# Antibody Contacts on an Acidic Face of Glycine Cleavage System H Protein

An acidic protein surface poses a chemical problem: its carboxylates are well solvated, and a binder that displaces their water must offer something in return. The target here, bacterial glycine cleavage system H protein, presented such a surface, with hydrophobic side chains scattered among the acids. All structures and binding outcomes below were computed rather than measured.

Target sequence: MSTVEKDYQFAPSHEWVKNNNDGTVTIGISNHAQELLGDVVFIELPEQGDEITAGEQFTLVESVKAASDVYAPVSGEIIEINEALEDSPESINQSAFVEGWIVKVKLSEPEQLENLLSYEAYNAGIEE

Starting antibody Fv: VH: QVQLVQSGAEVKKPGSSVKVSCKASGGSVNIRNLGISWVRQAPGQGLEWMGGINLKLDRLNYAQKFQGRVTITADESTSTAYMELSSLRSEDTAVYYCAREMMRRGLTVWGQGTTVTVSS VL: DIQMTQSPSSVSTSVGDRVTITCRASQDISTRLAWYQQKPGKAPKLLIYDAHKLKSGVPSRFSGSGSGTDFTLTISTLQPEDFATYYCQQYNAKPLTFGGGTKVDIK

In silico complex, binder last:
């Protein structure tokens, strides 16, 4: 099991947040989320400069089974997108917490991080 | 940034066909990864969706009104999408646009338009 | 097909005024609604997607609201460059369908 995600925070909808400690965060979907989806074949990446709002969808992931919206765990401005996912969306399956990152966001409301689940709390909820 | 550049204006006779091109460019853009929609606008009128293609998802859709007359294709090697409209009539006189279609954001980037005039 | 009914068809107004344009879908489209601006001789330009989200680079005087069947575009303080025709468009289902347009003329 990778250990990097132990320092991440999580939304109940299975998005992870890595705090970069410079007013920005990196966002992706958890290993549990990619297991539920199955093989990812497509991601509709947002654009750099887009605003995202906590609780609202900001991108779309499509697997062989289904299309699923990805919800913003925090509000802010997208400052970087993982363009490699356009040609290699399977990185989400293969390395959900590292290579499968989707966006970097400059936080507009840093206090929203307090609403997210710890790694331990998130994993307790999904073990059901 | 994705940019869409279309072929030039055309004058056609009724009964003929027109094929409009739409080249995608910008950084490492690949048409294979883009949804492309075609929309037309007759003089003084509104916007009308004709159909669209997404090569990566193997999706091709036509508006029922154009089914049988429109053919939408894309060539990954030239990063170019095409719309061919056959059996042209005078009411097909319009500006034809290609646009990047995103399932969660609509038509985010538009080509400059291609004027097609159908006259005898 | 989902029919989009847009009103008014035109409005004459002054710089600095508030302009409101409405759009009604014939069935529930959730928030899958976009607003476009089109100036004469030019391609449409996306202003708002997901009913309320501003496309990057669009001035904050533009706002959108609504969900389900009833949607509104508001220009809070009209500027000279906002003279254009505005279209709503649903992207909840194929075929993609547009409203009839609203021409905004500056007095």
């Amino acid at each position: 099991m990778s250990t990097v995600e132990k320092d991440y925070q999580f939304a109940p909808s299975h998005e992870w947040v890595k705090n970069n400690n410079d007013g920005t965060v990196t966002i992706g979907i958890s290993n549990h989320a990619q297991e539920l989806l199955g093989d990812v074949v497509f991601i509709e990446l947002p654009e750099q400069g887009d605003e995202i709002t906590a609780g609202e969808q900001f991108t779309l992931v499509e697997s062989v089974k289904a299309a699923s919206d990805v919800y913003a765990p925090v509000s802010g401005e997208i400052i970087e997108i993982n363009e490699a996912l356009e040609d290699s969306p399977e990185s989400i399956n293969q390395s959900a917490f590292v290579e499968g990152w989707i966006v970097k966001v400059k936080l507009s409301e840093p206090e929203q991080l307090e609403n997210l689940l710890s790694y331990e709390a998130y994993n307790a909820g999904i073990e059901e | 940034q994705v940019q869409l550049v279309q072929s030039g204006a055309e004058v056609k006779k009724p009964g003929s066909s027109v094929k409009v091109s739409c080249k995608a460019s910008g950084g490492s853009v690949n048409i294979r990864n883009l949804g492309i929609s075609w929309v037309r606008q007759a003089p003084g009128q509104g916007l009308e969706w004709m159909g669209g293609i997404n090569l990566k998802l193997d999706r091709l859709n036509y508006a029922q009104k154009f089914q049988g007359r429109v053919t939408i294709t894309a060539d990954e090697s030239t990063s170019t999408a095409y719309m061919e409209l056959s059996s042209l009539r005078s009411e097909d006189t319009a500006v034809y646009y290609c646009a990047r279609e995103m399932m969660r954001r609509g038509l985010t980037v538009w080509g400059q338009g291609t004027t097609v005039t159908v006259s005898s | 097909d989902i029919q989009m009914t847009q009103s008014p068809s035109s409005v004459s107004t002054s710089v600095g005024d508030r302009v409101t344009i409405t759009c009604r879908a014939s069935q529930d489209i959730s928030t899958r609604l976009a607003w476009y601006q089109q100036k004469p001789g030019k391609a449409p330009k996306l202003l708002i997607y997901d009913a309320h989200k501003l496309k990057s680079g669009v001035p904050s005087r533009f706002s959108g609201s609504g969900s389900g069947t009833d949607f509104t575009l508001t220009i809070s303080t009209l500027q000279p460059e906002d003279f254009a025709t505005y279209y709503c468009q649903q992207y909840n289902a194929k075929p993609l369908t547009f409203g009839g347009g609203t021409k905004v003329d500056i007095k």

Residues are numbered sequentially along each chain, without an antibody numbering scheme. Antibody residues are marked heavy or light.

In the starting model, the heavy chain's CDR-H3 loop lay along the target strand bearing E44, CDR-H2 covered target F42, and CDR-H1 reached the helix carrying target E86 and D87. The light chain added salt bridges to target E47, E56 and D69. Each step altered the current lead, the best design up to that point.

## The CDR-H3 loop

The first step was heavy M103Q. In simulations of the complex, this variant was predicted to bind more favorably than the starting design. Methionine had rested against target F42 and L60, with a backbone hydrogen bond to target E44. Glutamine gave up F42, kept the other contacts and added a hydrogen bond to target E62. A polar tip probably suited a position so near a carboxylate. The variant became the current lead.

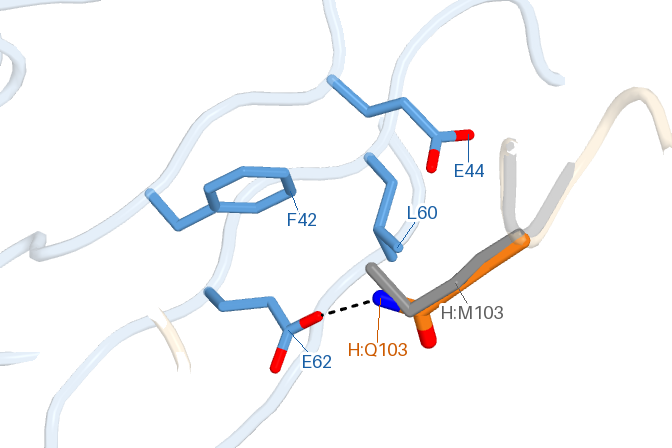
Heavy M103Q beside target F42, E44, L60 and E62, with the old side chain in gray, the new one in orange and target residues in blue. Here and below, any dashes link polar atoms that lie close in one sampled model; only those that persist from model to model count as bonds in the text.

Heavy Q103R came next, and on this prediction it would leave binding about the same. Arginine retained the contacts with target E44 and L60, and replaced the hydrogen bond to E62 with a salt bridge. A full charge apparently offered no net advantage over a neutral donor, perhaps because it cost more to desolvate. Glutamine stayed.

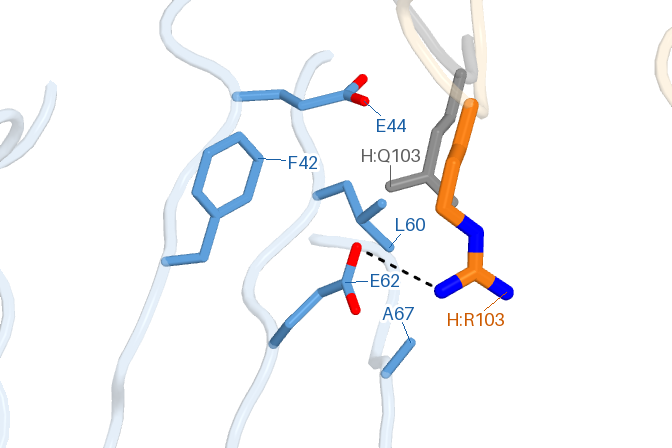
Heavy Q103R with target F42, E44, L60, E62 and A67.

With heavy R100G, predicted binding suffered greatly. This arginine, at the base of the loop, had only grazed target E47 and E86, yet the glycine variant could not be placed reliably on the target. Direct contacts did not explain the loss. Arginine may have supported the loop's shape or supplied useful positive charge, and it was retained.

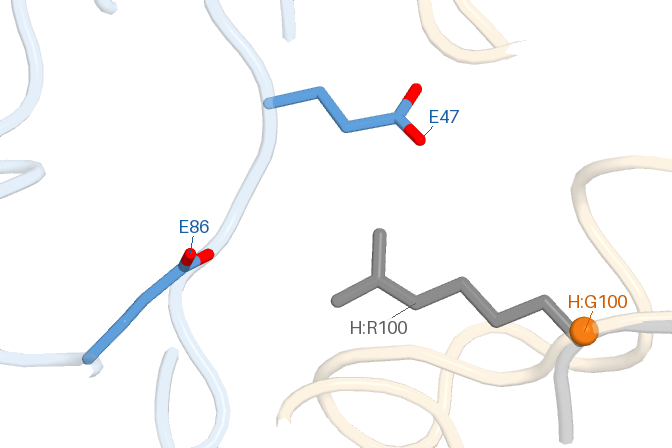
Heavy R100G near target E47 and E86, with the variant laid onto the earlier design's pose.

Next to the current lead, the heavy M102L variant was predicted to bind far worse. Both side chains leaned against target E44, so the contacts gave no explanation. Possibly the branched leucine fitted less readily than the flexible methionine, which was kept.

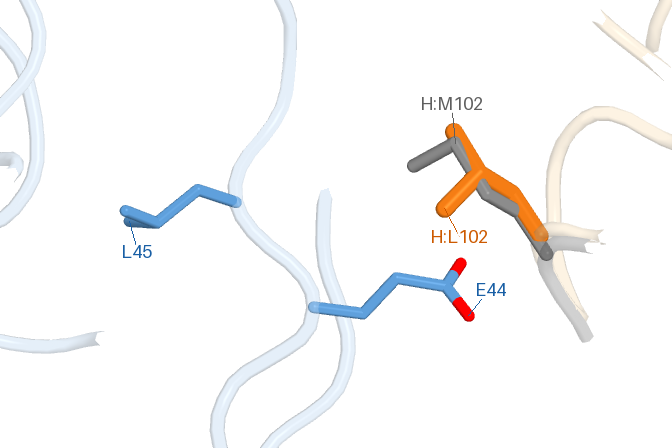
Heavy M102L beside target E44 and L45.

## CDR-H2 and the neighboring CDR-H3 contacts

The heavy K56R + light S56N variant was predicted to bind more avidly than the current lead. In CDR-H2, lysine had touched target F42 and hydrogen-bonded to the backbone of target E86. Arginine preserved both interactions, extended its contact to target V41, D87 and P89, and also bonded to the D87 backbone. Its broad guanidinium group seemed well suited to bridging strand and helix. Light position 56, in CDR-L2, remained at the fringe, near target G49 and D50. The contacts pointed to the arginine, but neither change was tested alone. Both entered the current lead.

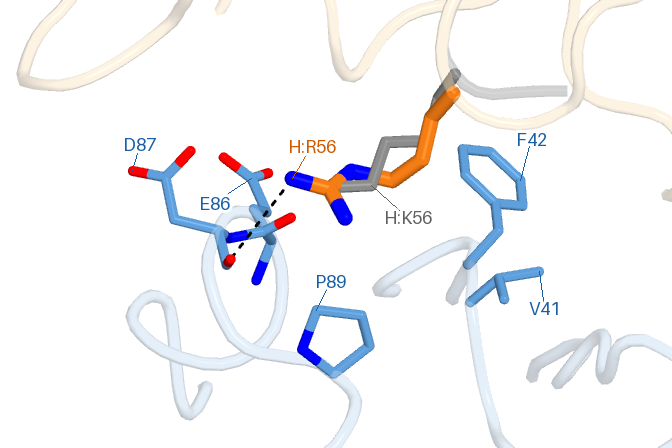
Heavy K56R among target V41, F42, E86, D87 and P89.

In simulations, the heavy M102R variant was predicted to bind less favorably than the current lead. Arginine still lay against target E44, and it gained a hydrogen bond to the target L45 backbone and a salt bridge to target E47. However, light K55 lost its own bridge to E47, so the new charge appeared merely to displace an existing partner. Methionine remained, having outperformed both a branched and a charged replacement.

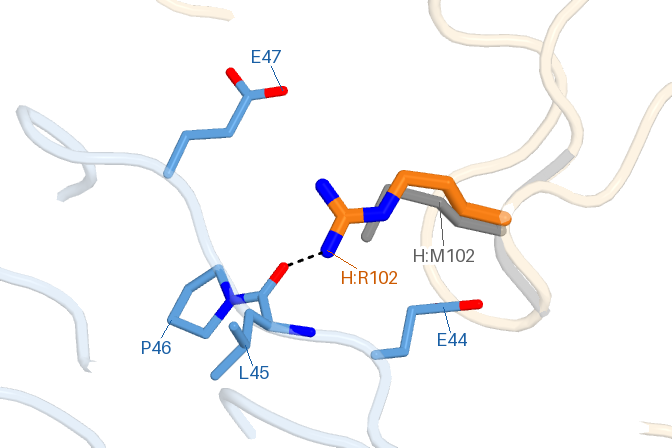
Heavy M102R with target E44, L45, P46 and E47.

On the next prediction, heavy L57P + R104H would make binding much weaker. Proline in CDR-H2 still touched target F42 and E62, as leucine had. Heavy R104 had lain across target Q57 and L60 and formed a salt bridge with target D69. Histidine lost these contacts, kept the backbone bond to target E44 and settled against E44, F58 and T59. Elsewhere, heavy N33 lost its bond to target D87, heavy R56 left target F42, and heavy Q103 left target L60. Either the shorter, largely neutral histidine or the rigid proline could have caused this disruption. Neither was adopted.

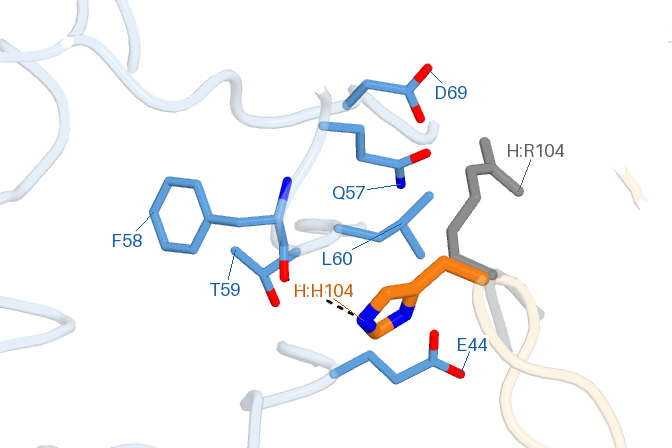
Heavy R104H with target E44, Q57, F58, T59, L60 and D69.

With heavy N54L, computed binding improved. Asparagine in CDR-H2 had scarcely reached target F42, whereas leucine settled against the ring, plausibly burying more nonpolar surface. Heavy N30 also gained a hydrogen bond to target D87, although light D50 came close to the similarly charged target E56. This variant became the current lead.

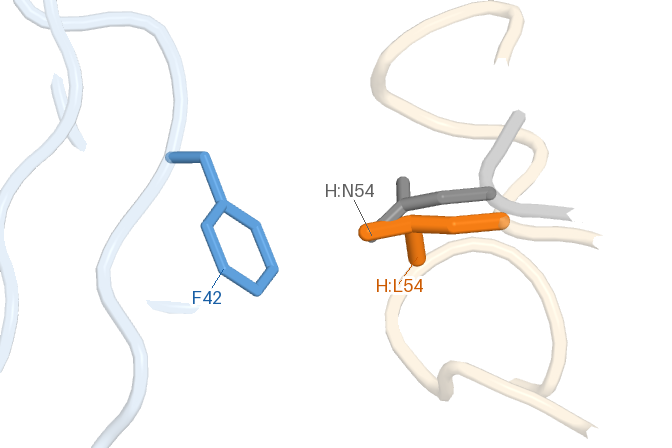
Heavy N54L beside target F42.

Compared with that lead, heavy L57V + R104K was expected to bind worse. Valine kept the contact with target F42, and lysine reproduced arginine's contacts, including the bridge to target D69. New polar interactions even appeared elsewhere, among them a salt bridge from heavy R56 to target D87. The contacts therefore did not account for the decline, nor could it be assigned to either change. The pair was discarded.

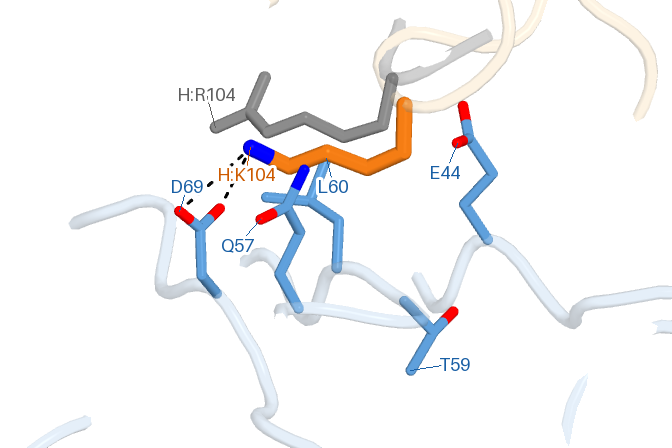
Heavy R104K with target E44, Q57, T59, L60 and D69.

## The acidic loops and the surroundings of target F42

The heavy R105S variant was predicted to bind less avidly than the current lead. This CDR-H3 arginine had rested on target P46 and paired with target D50, while serine made no lasting contact. Heavy R104 switched to D50, abandoning target Q57, L60 and D69. One arginine apparently could not serve both acids, and heavy R105 was retained.

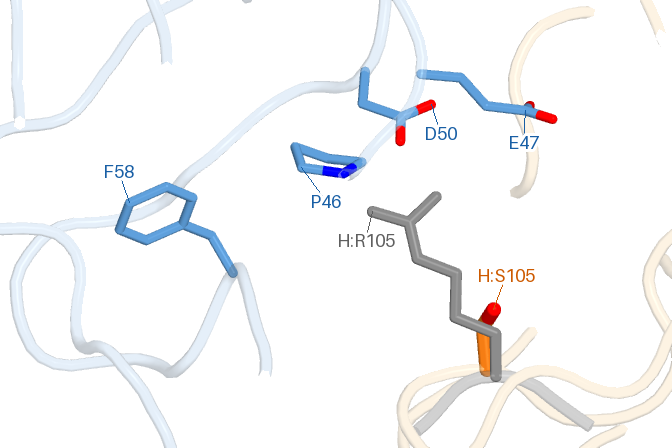
Heavy R105S near target P46, E47, D50 and F58.

In simulations, heavy L57F + light K53Q was predicted to bind far less favorably than the current lead. Phenylalanine touched target V41 as well as F42, but heavy L54 and R56 both lost contact with F42, suggesting crowding. In CDR-L2, glutamine forfeited lysine's salt bridge to target E56. New contacts elsewhere, including a hydrogen bond from heavy S28 to target E83, evidently did not compensate. Either change could have been responsible, and both were dropped.

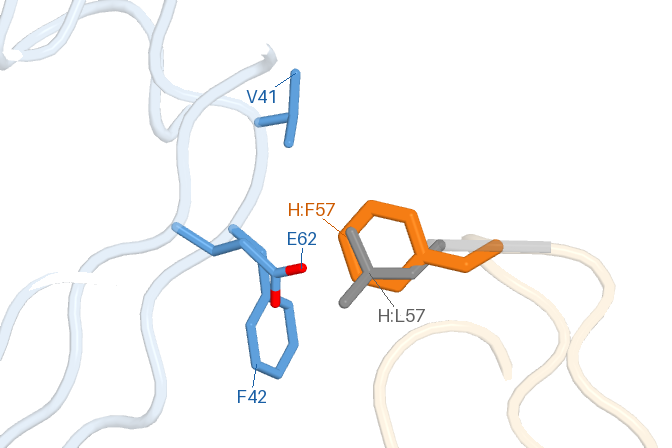
Heavy L57F with target V41, F42 and E62.

Heavy L54W, by prediction, would make binding weaker. Tryptophan still contacted target F42, and the unfavorable approach of light D50 to target E56 disappeared, so the contacts left the result unexplained. Since leucine had also surpassed asparagine, the position probably favored a nonpolar group of moderate size. Leucine stayed.

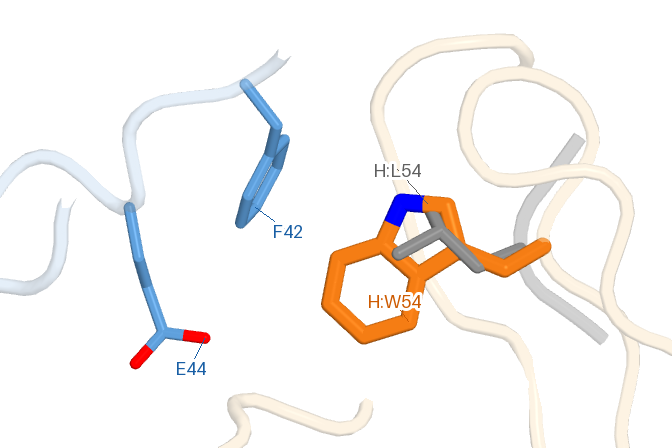
Heavy L54W beside target F42 and E44.

With heavy R105V, modelled binding suffered severely, and no dependable binding arrangement emerged. Like serine, valine lacked the length and charge to pair with target D50. Why it fared so poorly could not be read from contacts, and arginine was kept.

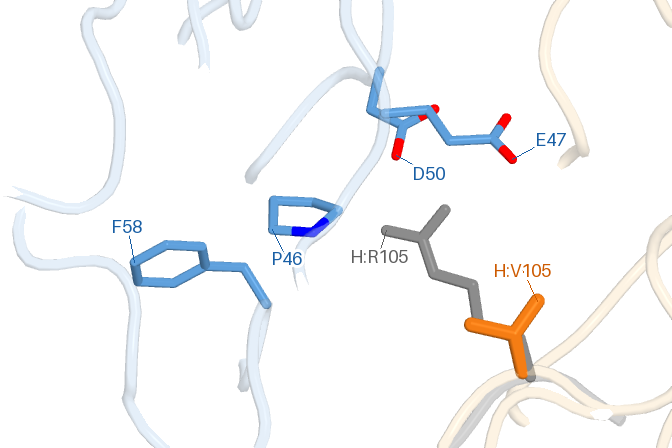
Heavy R105V near target P46, E47, D50 and F58, with the variant laid onto the earlier design's pose.

Next to the current lead, heavy N30L + R104K was predicted to bind far worse, and its position on the target was uncertain. Leucine in CDR-H1 could not donate asparagine's hydrogen bond to target D87. Lysine at heavy 104 had now appeared in two unfavorable pairs, which cast suspicion on it without isolating its effect. Neither change was kept.

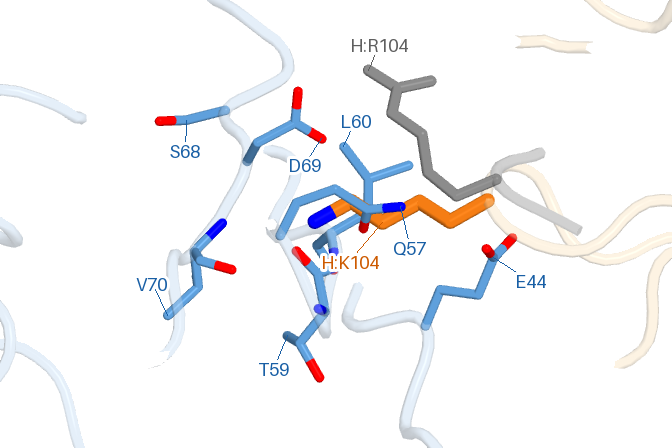
Heavy R104K near target E44, Q57, L60 and D69, with the variant laid onto the earlier design's pose.

## The complete interface

The best design carried heavy N54L + K56R + M103Q together with light S56N. It was predicted to bind far better than the starting antibody, with a confidently modelled interface.

Final design: VH: QVQLVQSGAEVKKPGSSVKVSCKASGGSVNIRNLGISWVRQAPGQGLEWMGGILLRLDRLNYAQKFQGRVTITADESTSTAYMELSSLRSEDTAVYYCAREMQRRGLTVWGQGTTVTVSS VL: DIQMTQSPSSVSTSVGDRVTITCRASQDISTRLAWYQQKPGKAPKLLIYDAHKLKNGVPSRFSGSGSGTDFTLTISTLQPEDFATYYCQQYNAKPLTFGGGTKVDIK

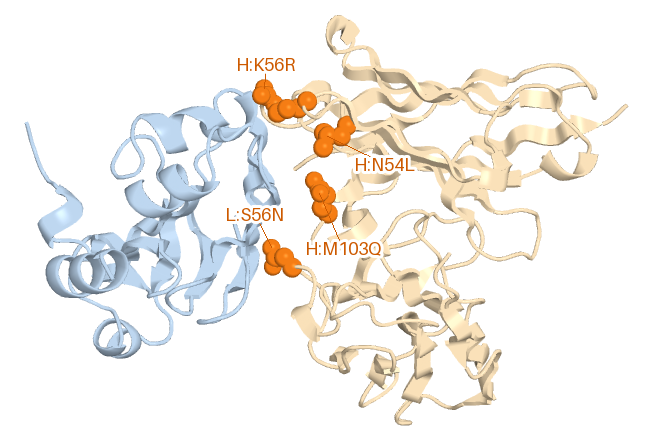
The final complex, with the target in pale blue, the antibody in pale orange and side chains that differ from the start as orange spheres.

The predictions favored a compact nonpolar cover for target F42, supplied by heavy L54 and L57, with heavy R56 reaching across to the helix. In CDR-H3, they favored methionine at heavy 102, a long hydrogen-bond donor at heavy 103 for target E62, and arginines at heavy 104 and 105 for target D69 and D50. Backbone bonds from heavy 103 and 104 to target E44 aligned this loop. Around it, heavy N30 and N33 bonded to target D87, while heavy R59 and light R32, K53 and K55 paired with target E62, D69, E56 and E47, respectively. The evidence for heavy 30, 56, 57 and 104 and light 53 came only from paired changes.

The predictions argued against tryptophan at heavy 54, leucine at heavy 102, short uncharged residues at heavy 105, and glycine in place of heavy R100. Extra positive charge brought no predicted gain at heavy 102 or 103, where the nearby acid already had a partner.